# Mutating a minibinder against a WG repeat-containing protein

The target is a WG repeat-containing protein.

Target sequence: MRLIRPLLLTLLALPLTTLARADIDPAQARATLKQRATEPEWIDDCFVAGNPFRYCIYLDKDAGAFRVVDAQLREPYQVYLFDNGPDYPQDGRYRIRLDGKIGFADEETGAIVVAPVYDCAFPFKNGRARVGYGCKNESDGEHRWWSGGRWQSIDLQGNVVD

Starting binder sequence: MRVRFKVKGDWKQRYKVHKVMRKHGYEYDAEMTDEQLNEVLEDLVENYGVDPKDLDIEIYEEEE

Modelled complex:
Amino acid sequence: MRLIRPLLLTLLALPLTTLARADIDPAQARATLKQRATEPEWIDDCFVAGNPFRYCIYLDKDAGAFRVVDAQLREPYQVYLFDNGPDYPQDGRYRIRLDGKIGFADEETGAIVVAPVYDCAFPFKNGRARVGYGCKNESDGEHRWWSGGRWQSIDLQGNVVD
Amino acid sequence: MRVRFKVKGDWKQRYKVHKVMRKHGYEYDAEMTDEQLNEVLEDLVENYGVDPKDLDIEIYEEEE
């Protein structure tokens, strides 16, 4: 019975995919992505000629959500909604939402840096962010705030700091 | 004179303005001088294709 080796060799081959990172032409990315959503509203600088496509944010009007498209043209998460728009990066981090949880992505790459495990999160400021479990978003119609739950601070890599 | 400004407009415009502010080292709620604000606005107009007539900026004066 030879079940122990093929999977391990396959897993070891996956790290070599760093050699296959290809720059996608922005015109090709735009053409491919037009087929996915009816009338997407892209952030303006996604498809600049002469620049490789890295990631982009678009408004999915049907879902009322801001979605990220990554360098492989996948949609790994939504951008956290703030001020009726996508969350503004601070300290090189912006809030994301996946499966109802909040995490953070890197502004330059769009990669997830802080896994989406929190129920609540403030944006980063001075290299730290307040994050919470079991909290909820409150509103009086004009203002929103976080209430309840257990809170902690994290650094830019998501490590808990007092 | 120190100022803090709030950008109004559609989400694309607000996002672009805040991106340029961060390029200059300012968070979206930063206090800055008139000269610092003008540097950001000049960059937006000259390098990011922003028409100043399309900016809806509120400027708050804070005395030192």

All structures and binding changes here are a model's predictions, not measurements.

## Step 1: R22F

Binder R22, in the first helix, lies against target P89 and E107, with a hydrogen bond to the P89 backbone and a salt bridge to E107. By the model's reckoning, the R22F variant is a stronger binder than the starting design, and it becomes the current lead.

F22 settles against target Y88 and Q90. Binder K19 takes over the contacts with target P89 and E107, while binder E27 trades an unfavorable approach to target D91 for a salt bridge with target K125. The gain probably combines aromatic packing with better charge pairing nearby.

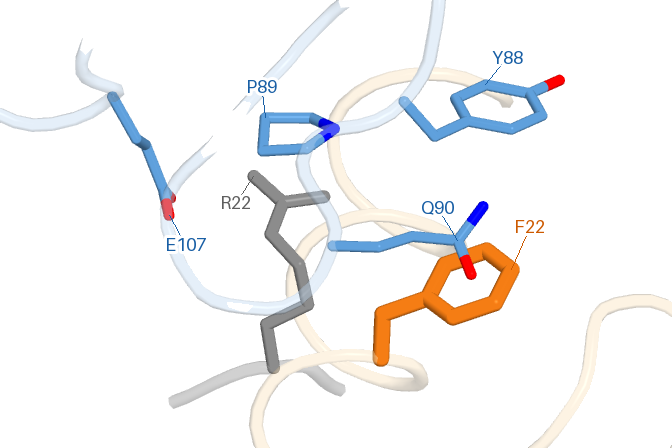
R22F beside target Y88, P89, Q90 and E107, with the old side chain in gray, the new one in orange and target residues in blue. Dashes in these pictures mark polar contacts in a single prediction; the text counts only contacts that most of the models share.

## Step 2: D10N

Binder D10 is a loop residue with no consistent target contact. What D10N produces is weaker predicted binding, so the current lead stands.

N10 finds no partner either, and binder Y28 stops packing against target D83. Removing the charge may act indirectly, but the contacts do not show how.

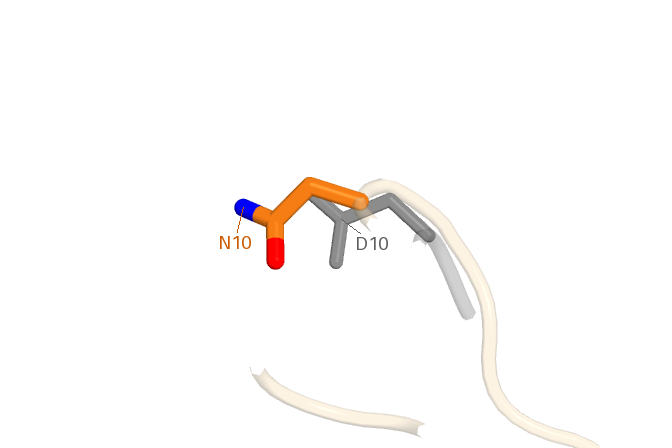
D10N, with no target residue close enough to draw.

## Step 3: E27R

This mutation reverses the charge of binder E27, the loop residue paired with target K125. In the presence of E27R, modelled binding appears diminished, and the mutation is dropped.

R27 hydrogen-bonds to target Q90, but the salt bridge is gone. Binder Y28 also lets go of target D83, and binder K12 of target W42. An acid seems better suited to a position facing a lysine.

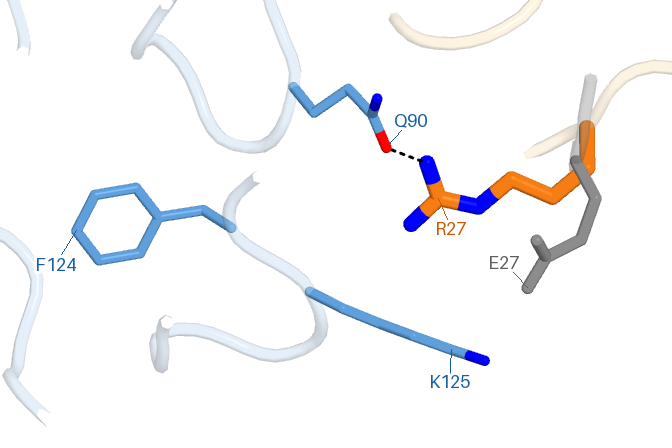
E27R with target Q90, F124 and K125.

## Step 4: K12I

Binder K12, in the first helix, rests against target W42. The model rates the K12I variant a weaker binder than the current lead, so K12 stays.

The variant cannot be placed reliably on the target, leaving its contacts unknown. Lysine's long, flexible chain may reach the target in a way that short, branched isoleucine cannot.

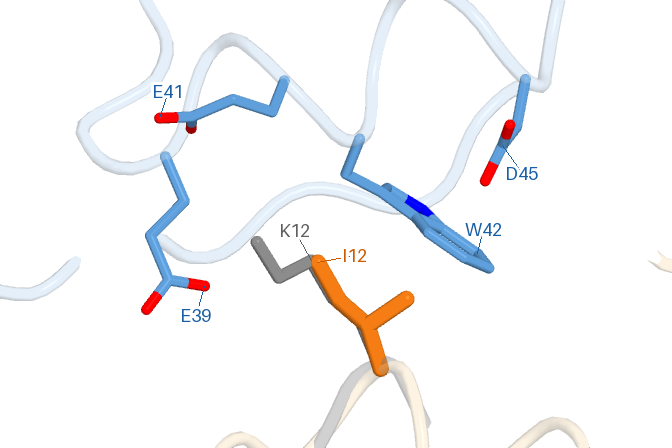
K12I with target E39, E41, W42 and D45.

## Step 5: K19Y

Further along that helix, binder K19 touches target P89 and forms a salt bridge with target E107. K19Y produces much weaker predicted binding and is set aside.

No trustworthy arrangement of the complex emerges. Tyrosine removes the positive charge and adds a bulky ring, and either change could be responsible.

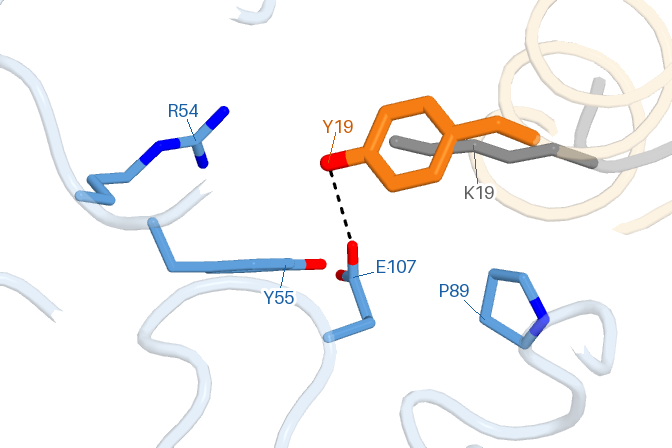
K19Y with target R54, Y55, P89 and E107.

## Step 6: W11M

Binder W11, early in the first helix, nestles against target W42, F66 and P86 and hydrogen-bonds to target E39. With W11M present, computed binding appears greatly diminished, and W11 is retained.

The model is unsure where this variant sits. Methionine is hydrophobic, but it has neither the broad face nor the hydrogen-bond donor of an indole ring, which suggests that hydrophobicity alone is not enough here.

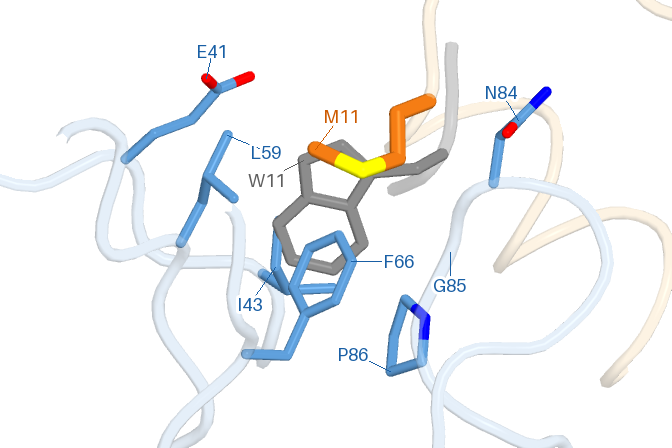
W11M with target E41, I43, L59, F66 and P86 among the surrounding residues.

## Step 7: D10N, R14K, Y26H and E62V

Binder R14, in the first helix, forms a salt bridge with target D83 and hydrogen-bonds to the backbone of target D83 and N84. The binder's loop residues D10, Y26 and E62 have no lasting contact with the target. By the model's reckoning, the variant combining D10N, R14K, Y26H and E62V is a stronger binder than the current lead, and all four mutations carry forward.

K14 keeps both interactions with target D83 but loses the bond to N84, and binder K12 comes away from target W42. The mutated loop residues still have no regular partners. R14K is the only mutation at the interface, but this step cannot assign it the credit. D10N, unfavorable alone, may be helping in this setting or simply riding along.

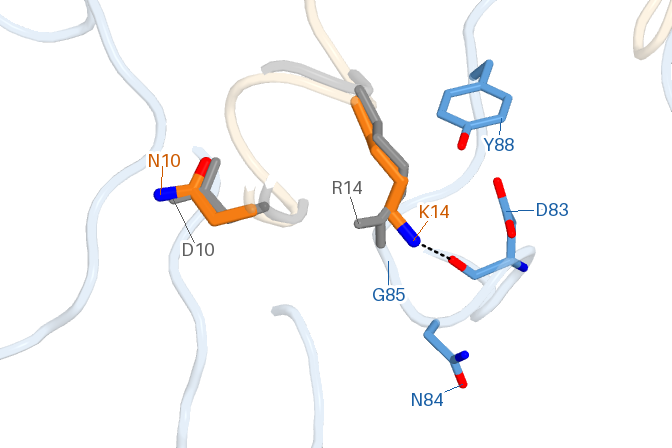
R14K and D10N with target D83, N84, G85 and Y88.

## Step 8: K14R, H18N, F22L and E27G

On the binder's first helix, K14 pairs with target D83, H18 leans on target Y88, and F22 meets target Y88 and Q90. In the loop, binder E27 pairs with target K125. What K14R, H18N, F22L and E27G produce together is far weaker predicted binding, and none is kept.

R14 holds target D83 and regains the N84 backbone, N18 touches and hydrogen-bonds to target Y88, and L22 has the same neighbors as F22. G27 loses the salt bridge. Elsewhere, binder K12 returns to target W42, but binder Y15 parts from target I57 and binder Y28 from target D83. Glycine may loosen the loop and smaller side chains may pack less fully, though the individual effects cannot be separated.

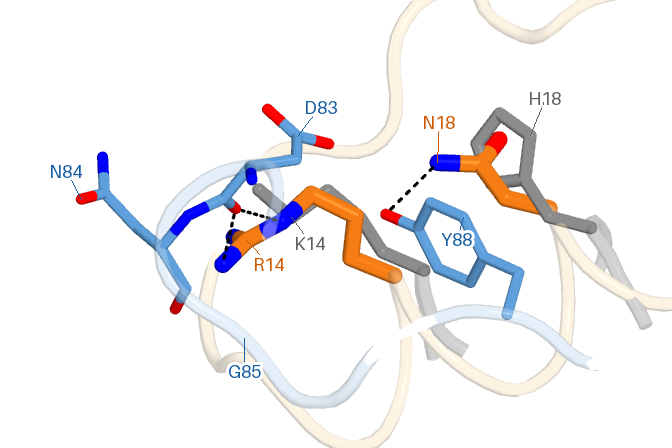
K14R and H18N with target D83, N84, G85 and Y88.

## Step 9: E31P

Binder E31 lies in a loop and has no regular partner on the target. In the presence of E31P, modelled binding appears enhanced, making this variant the current lead.

P31 does not engage the target either, so contacts do not explain the gain. Proline restricts the backbone and might steady the loop near binder E27 and Y28.

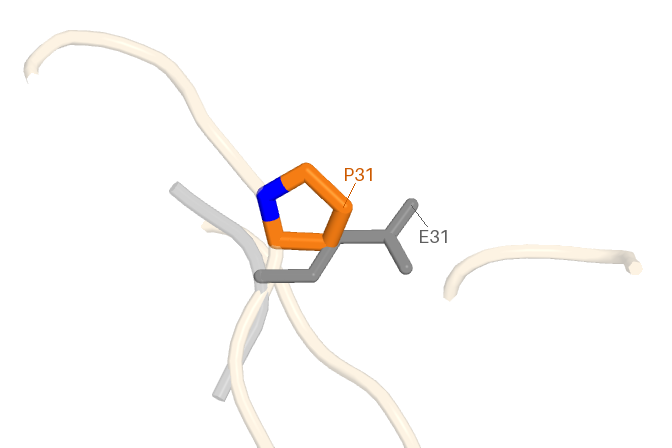
E31P, with no target residue near enough to show.

## Step 10: K14R

Binder K14 now lies against target D83, forming a salt bridge to its side chain and a hydrogen bond to its backbone. K14R restores the starting residue at this helix position. The model judges the variant a much weaker binder than the current lead, so K14 remains.

R14 bonds to the backbone of target D83 and N84 but lacks the packing and the salt bridge. Arginine does form that bridge in earlier designs, so its loss may be only part of the reason. This isolated comparison suggests that lysine's compact tip fits the site better, and that R14K contributes to the gain in step 7.

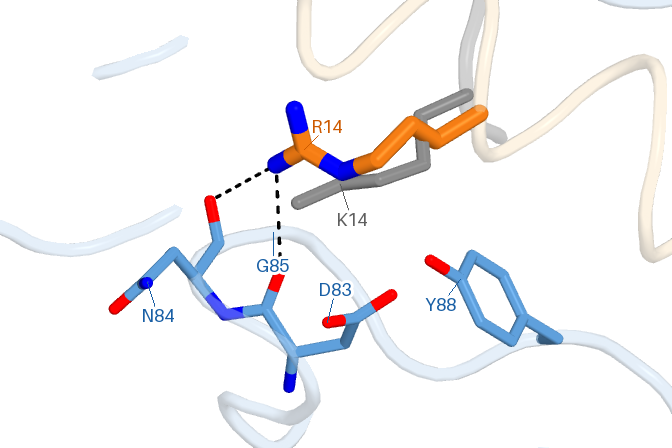
K14R with target D83, N84, G85 and Y88.

## Step 11: Y48F

Y48F removes a hydroxyl group from a binder loop residue with no persistent target contact. The mutation produces weaker predicted binding and is not adopted.

F48 likewise stays out of the interface, and the contacts offer no explanation. The hydroxyl may help support the binder's own fold.

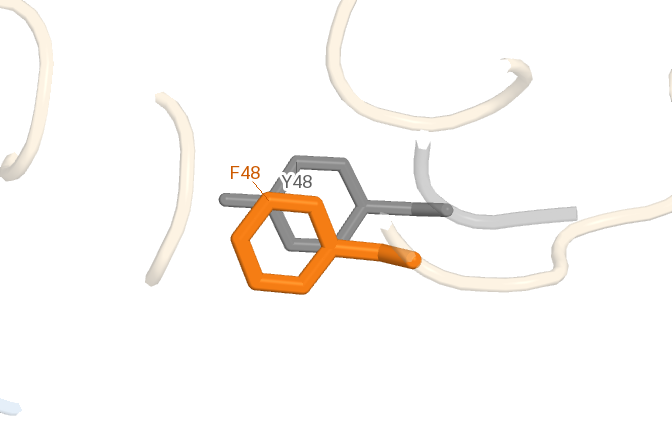
Y48F, with no target residue within drawing range.

## Step 12: K12Y

In the current lead, the binder's helix residue K12 lies along target E41 and hydrogen-bonds to the backbone of target W42. With K12Y in place, computed binding appears sharply diminished, and the mutation is discarded.

Y12 only grazes target D45, and binder K14 loses its packing against target D83. Together with K12I, this suggests that the acidic surroundings suit a flexible, positive side chain better than a branched or aromatic one.

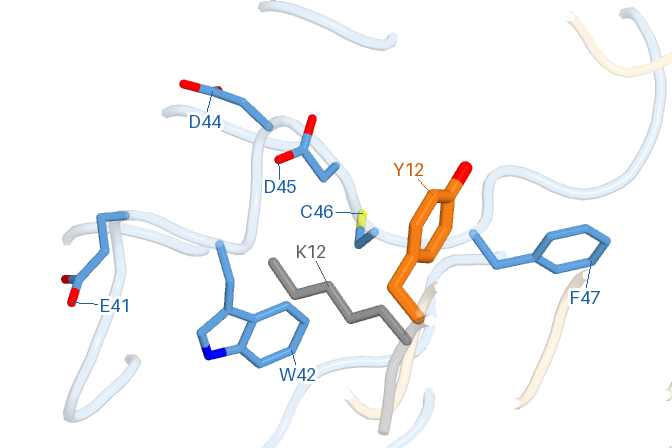
K12Y with target E41, W42, D44, D45, C46 and F47.

## Step 13: W11I

The binder's helix residue W11 now sits among target E41, W42, I43, L59, F66 and P86, with a hydrogen bond to E41. By the model's reckoning, the W11I variant is a far weaker binder than the current lead, which stays unchanged.

I11 loses those contacts and merely brushes target N84. As with methionine, a smaller aliphatic side chain seems unable to cover this broad, mostly hydrophobic patch.

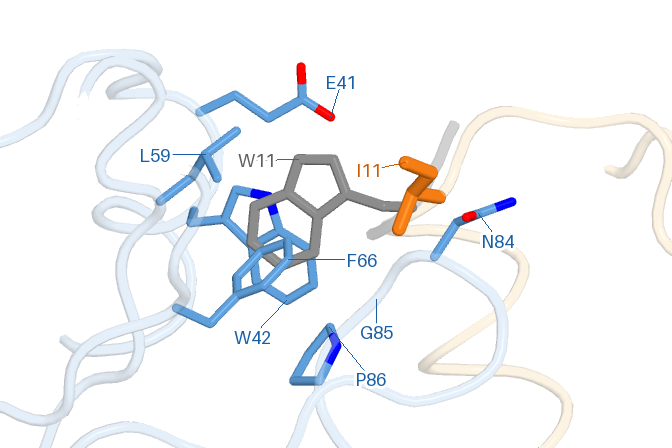
W11I with target E41, W42, L59, F66, N84, G85 and P86.

## Step 14: E27W

The binder's loop residue E27 still forms its salt bridge with target K125. What E27W produces is much weaker predicted binding, so E27 is kept.

The model gives no dependable placement from which to read new contacts. Arginine, glycine and tryptophan all remove the acid here, and each appears in a poorer variant, although glycine is only tried in combination. Loss of the charge pair is the likely common cause.

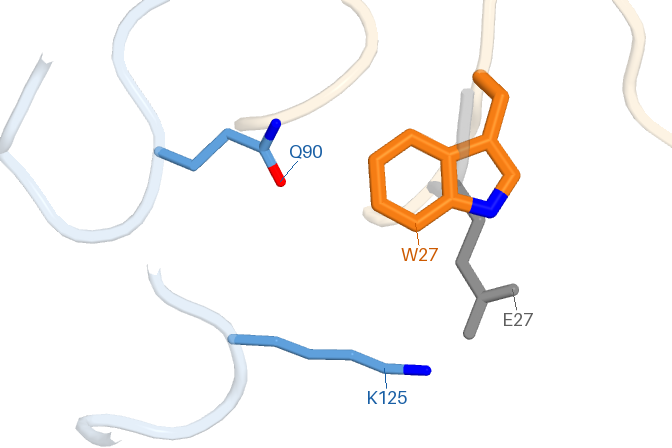
E27W overlaid on the current lead's pose, with target Q90 and K125.

## Step 15: K19F

The binder's helix residue K19 now contacts only target P89. In the presence of K19F, modelled binding appears greatly diminished, and the mutation is left out.

The binding geometry is again uncertain. Since the current lead shows no salt bridge from K19 to target E107, losing that bridge cannot explain both K19Y and K19F. A rigid ring may fit poorly here, or the positive charge may matter at longer range.

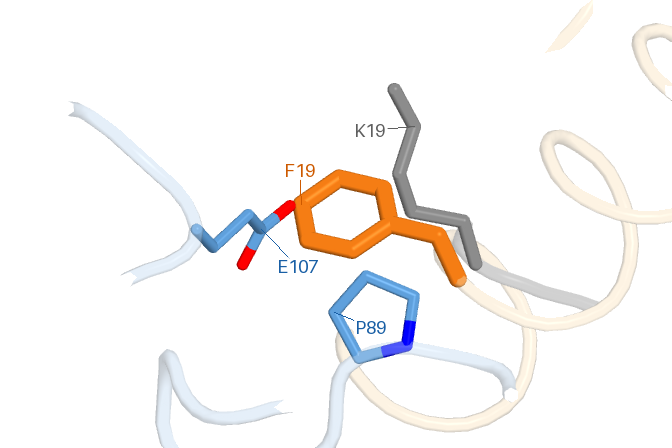
K19F overlaid on the current lead's pose, with target P89 and E107.

## Step 16: F22I

Binder F22, in the first helix, still rests on target Y88 and Q90. The model rates the F22I variant a much weaker binder than the current lead, so F22 stays.

I22 touches the same residues, but the binder moves on the target. A flat ring probably supports the original orientation better than a branched chain does. F22L in step 8 is consistent with that idea, though it comes with other mutations.

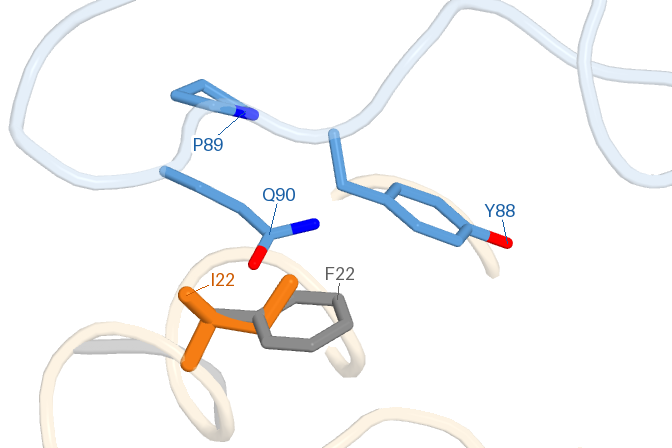
F22I with target Y88, P89 and Q90, the old binder overlaid on the variant's pose.

## The resulting design

The best design carries D10N, R14K, R22F, Y26H, E31P and E62V. It is predicted to bind far better than the starting design, and the model is confident in its interface.

Final binder sequence: MRVRFKVKGNWKQKYKVHKVMFKHGHEYDAPMTDEQLNEVLEDLVENYGVDPKDLDIEIYEVEE

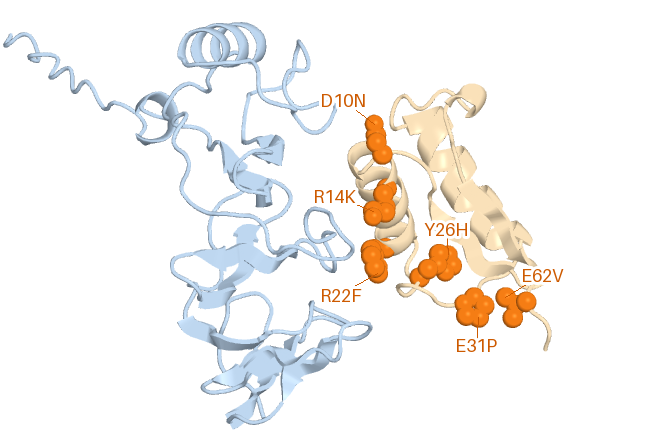
The whole final complex, with the target in pale blue, the binder in pale orange and side chains that differ from the start as orange spheres.

## What the predictions favor

The predictions favor a binder whose first helix presents aromatic side chains to the target's rings and hydrophobic patches. Binder position 11 calls for tryptophan, which covers target W42, I43, L59, F66 and P86 and hydrogen-bonds to target E41. Position 22 does best with phenylalanine against target Y88 and Q90. Binder Y15, H18 and the loop residue Y28 also gather around target Y88, though none is tested alone.

Charged residues complete the interface. The model prefers lysine over arginine at binder position 14, opposite target D83. It also favors lysine at 12 beside target E41 and W42, lysine at 19 beside target P89, and glutamate at 27 facing target K125. Binder K16 adds an untested salt bridge to target D44. Away from the interface, proline at binder position 31 and tyrosine at 48 are preferred, perhaps for their effects on the fold.

The changes to avoid, according to these predictions, are aliphatic replacements for the binder's rings at 11 and 22, hydrophobic or aromatic replacements for its lysines at 12 and 19, and loss of its acid at 27.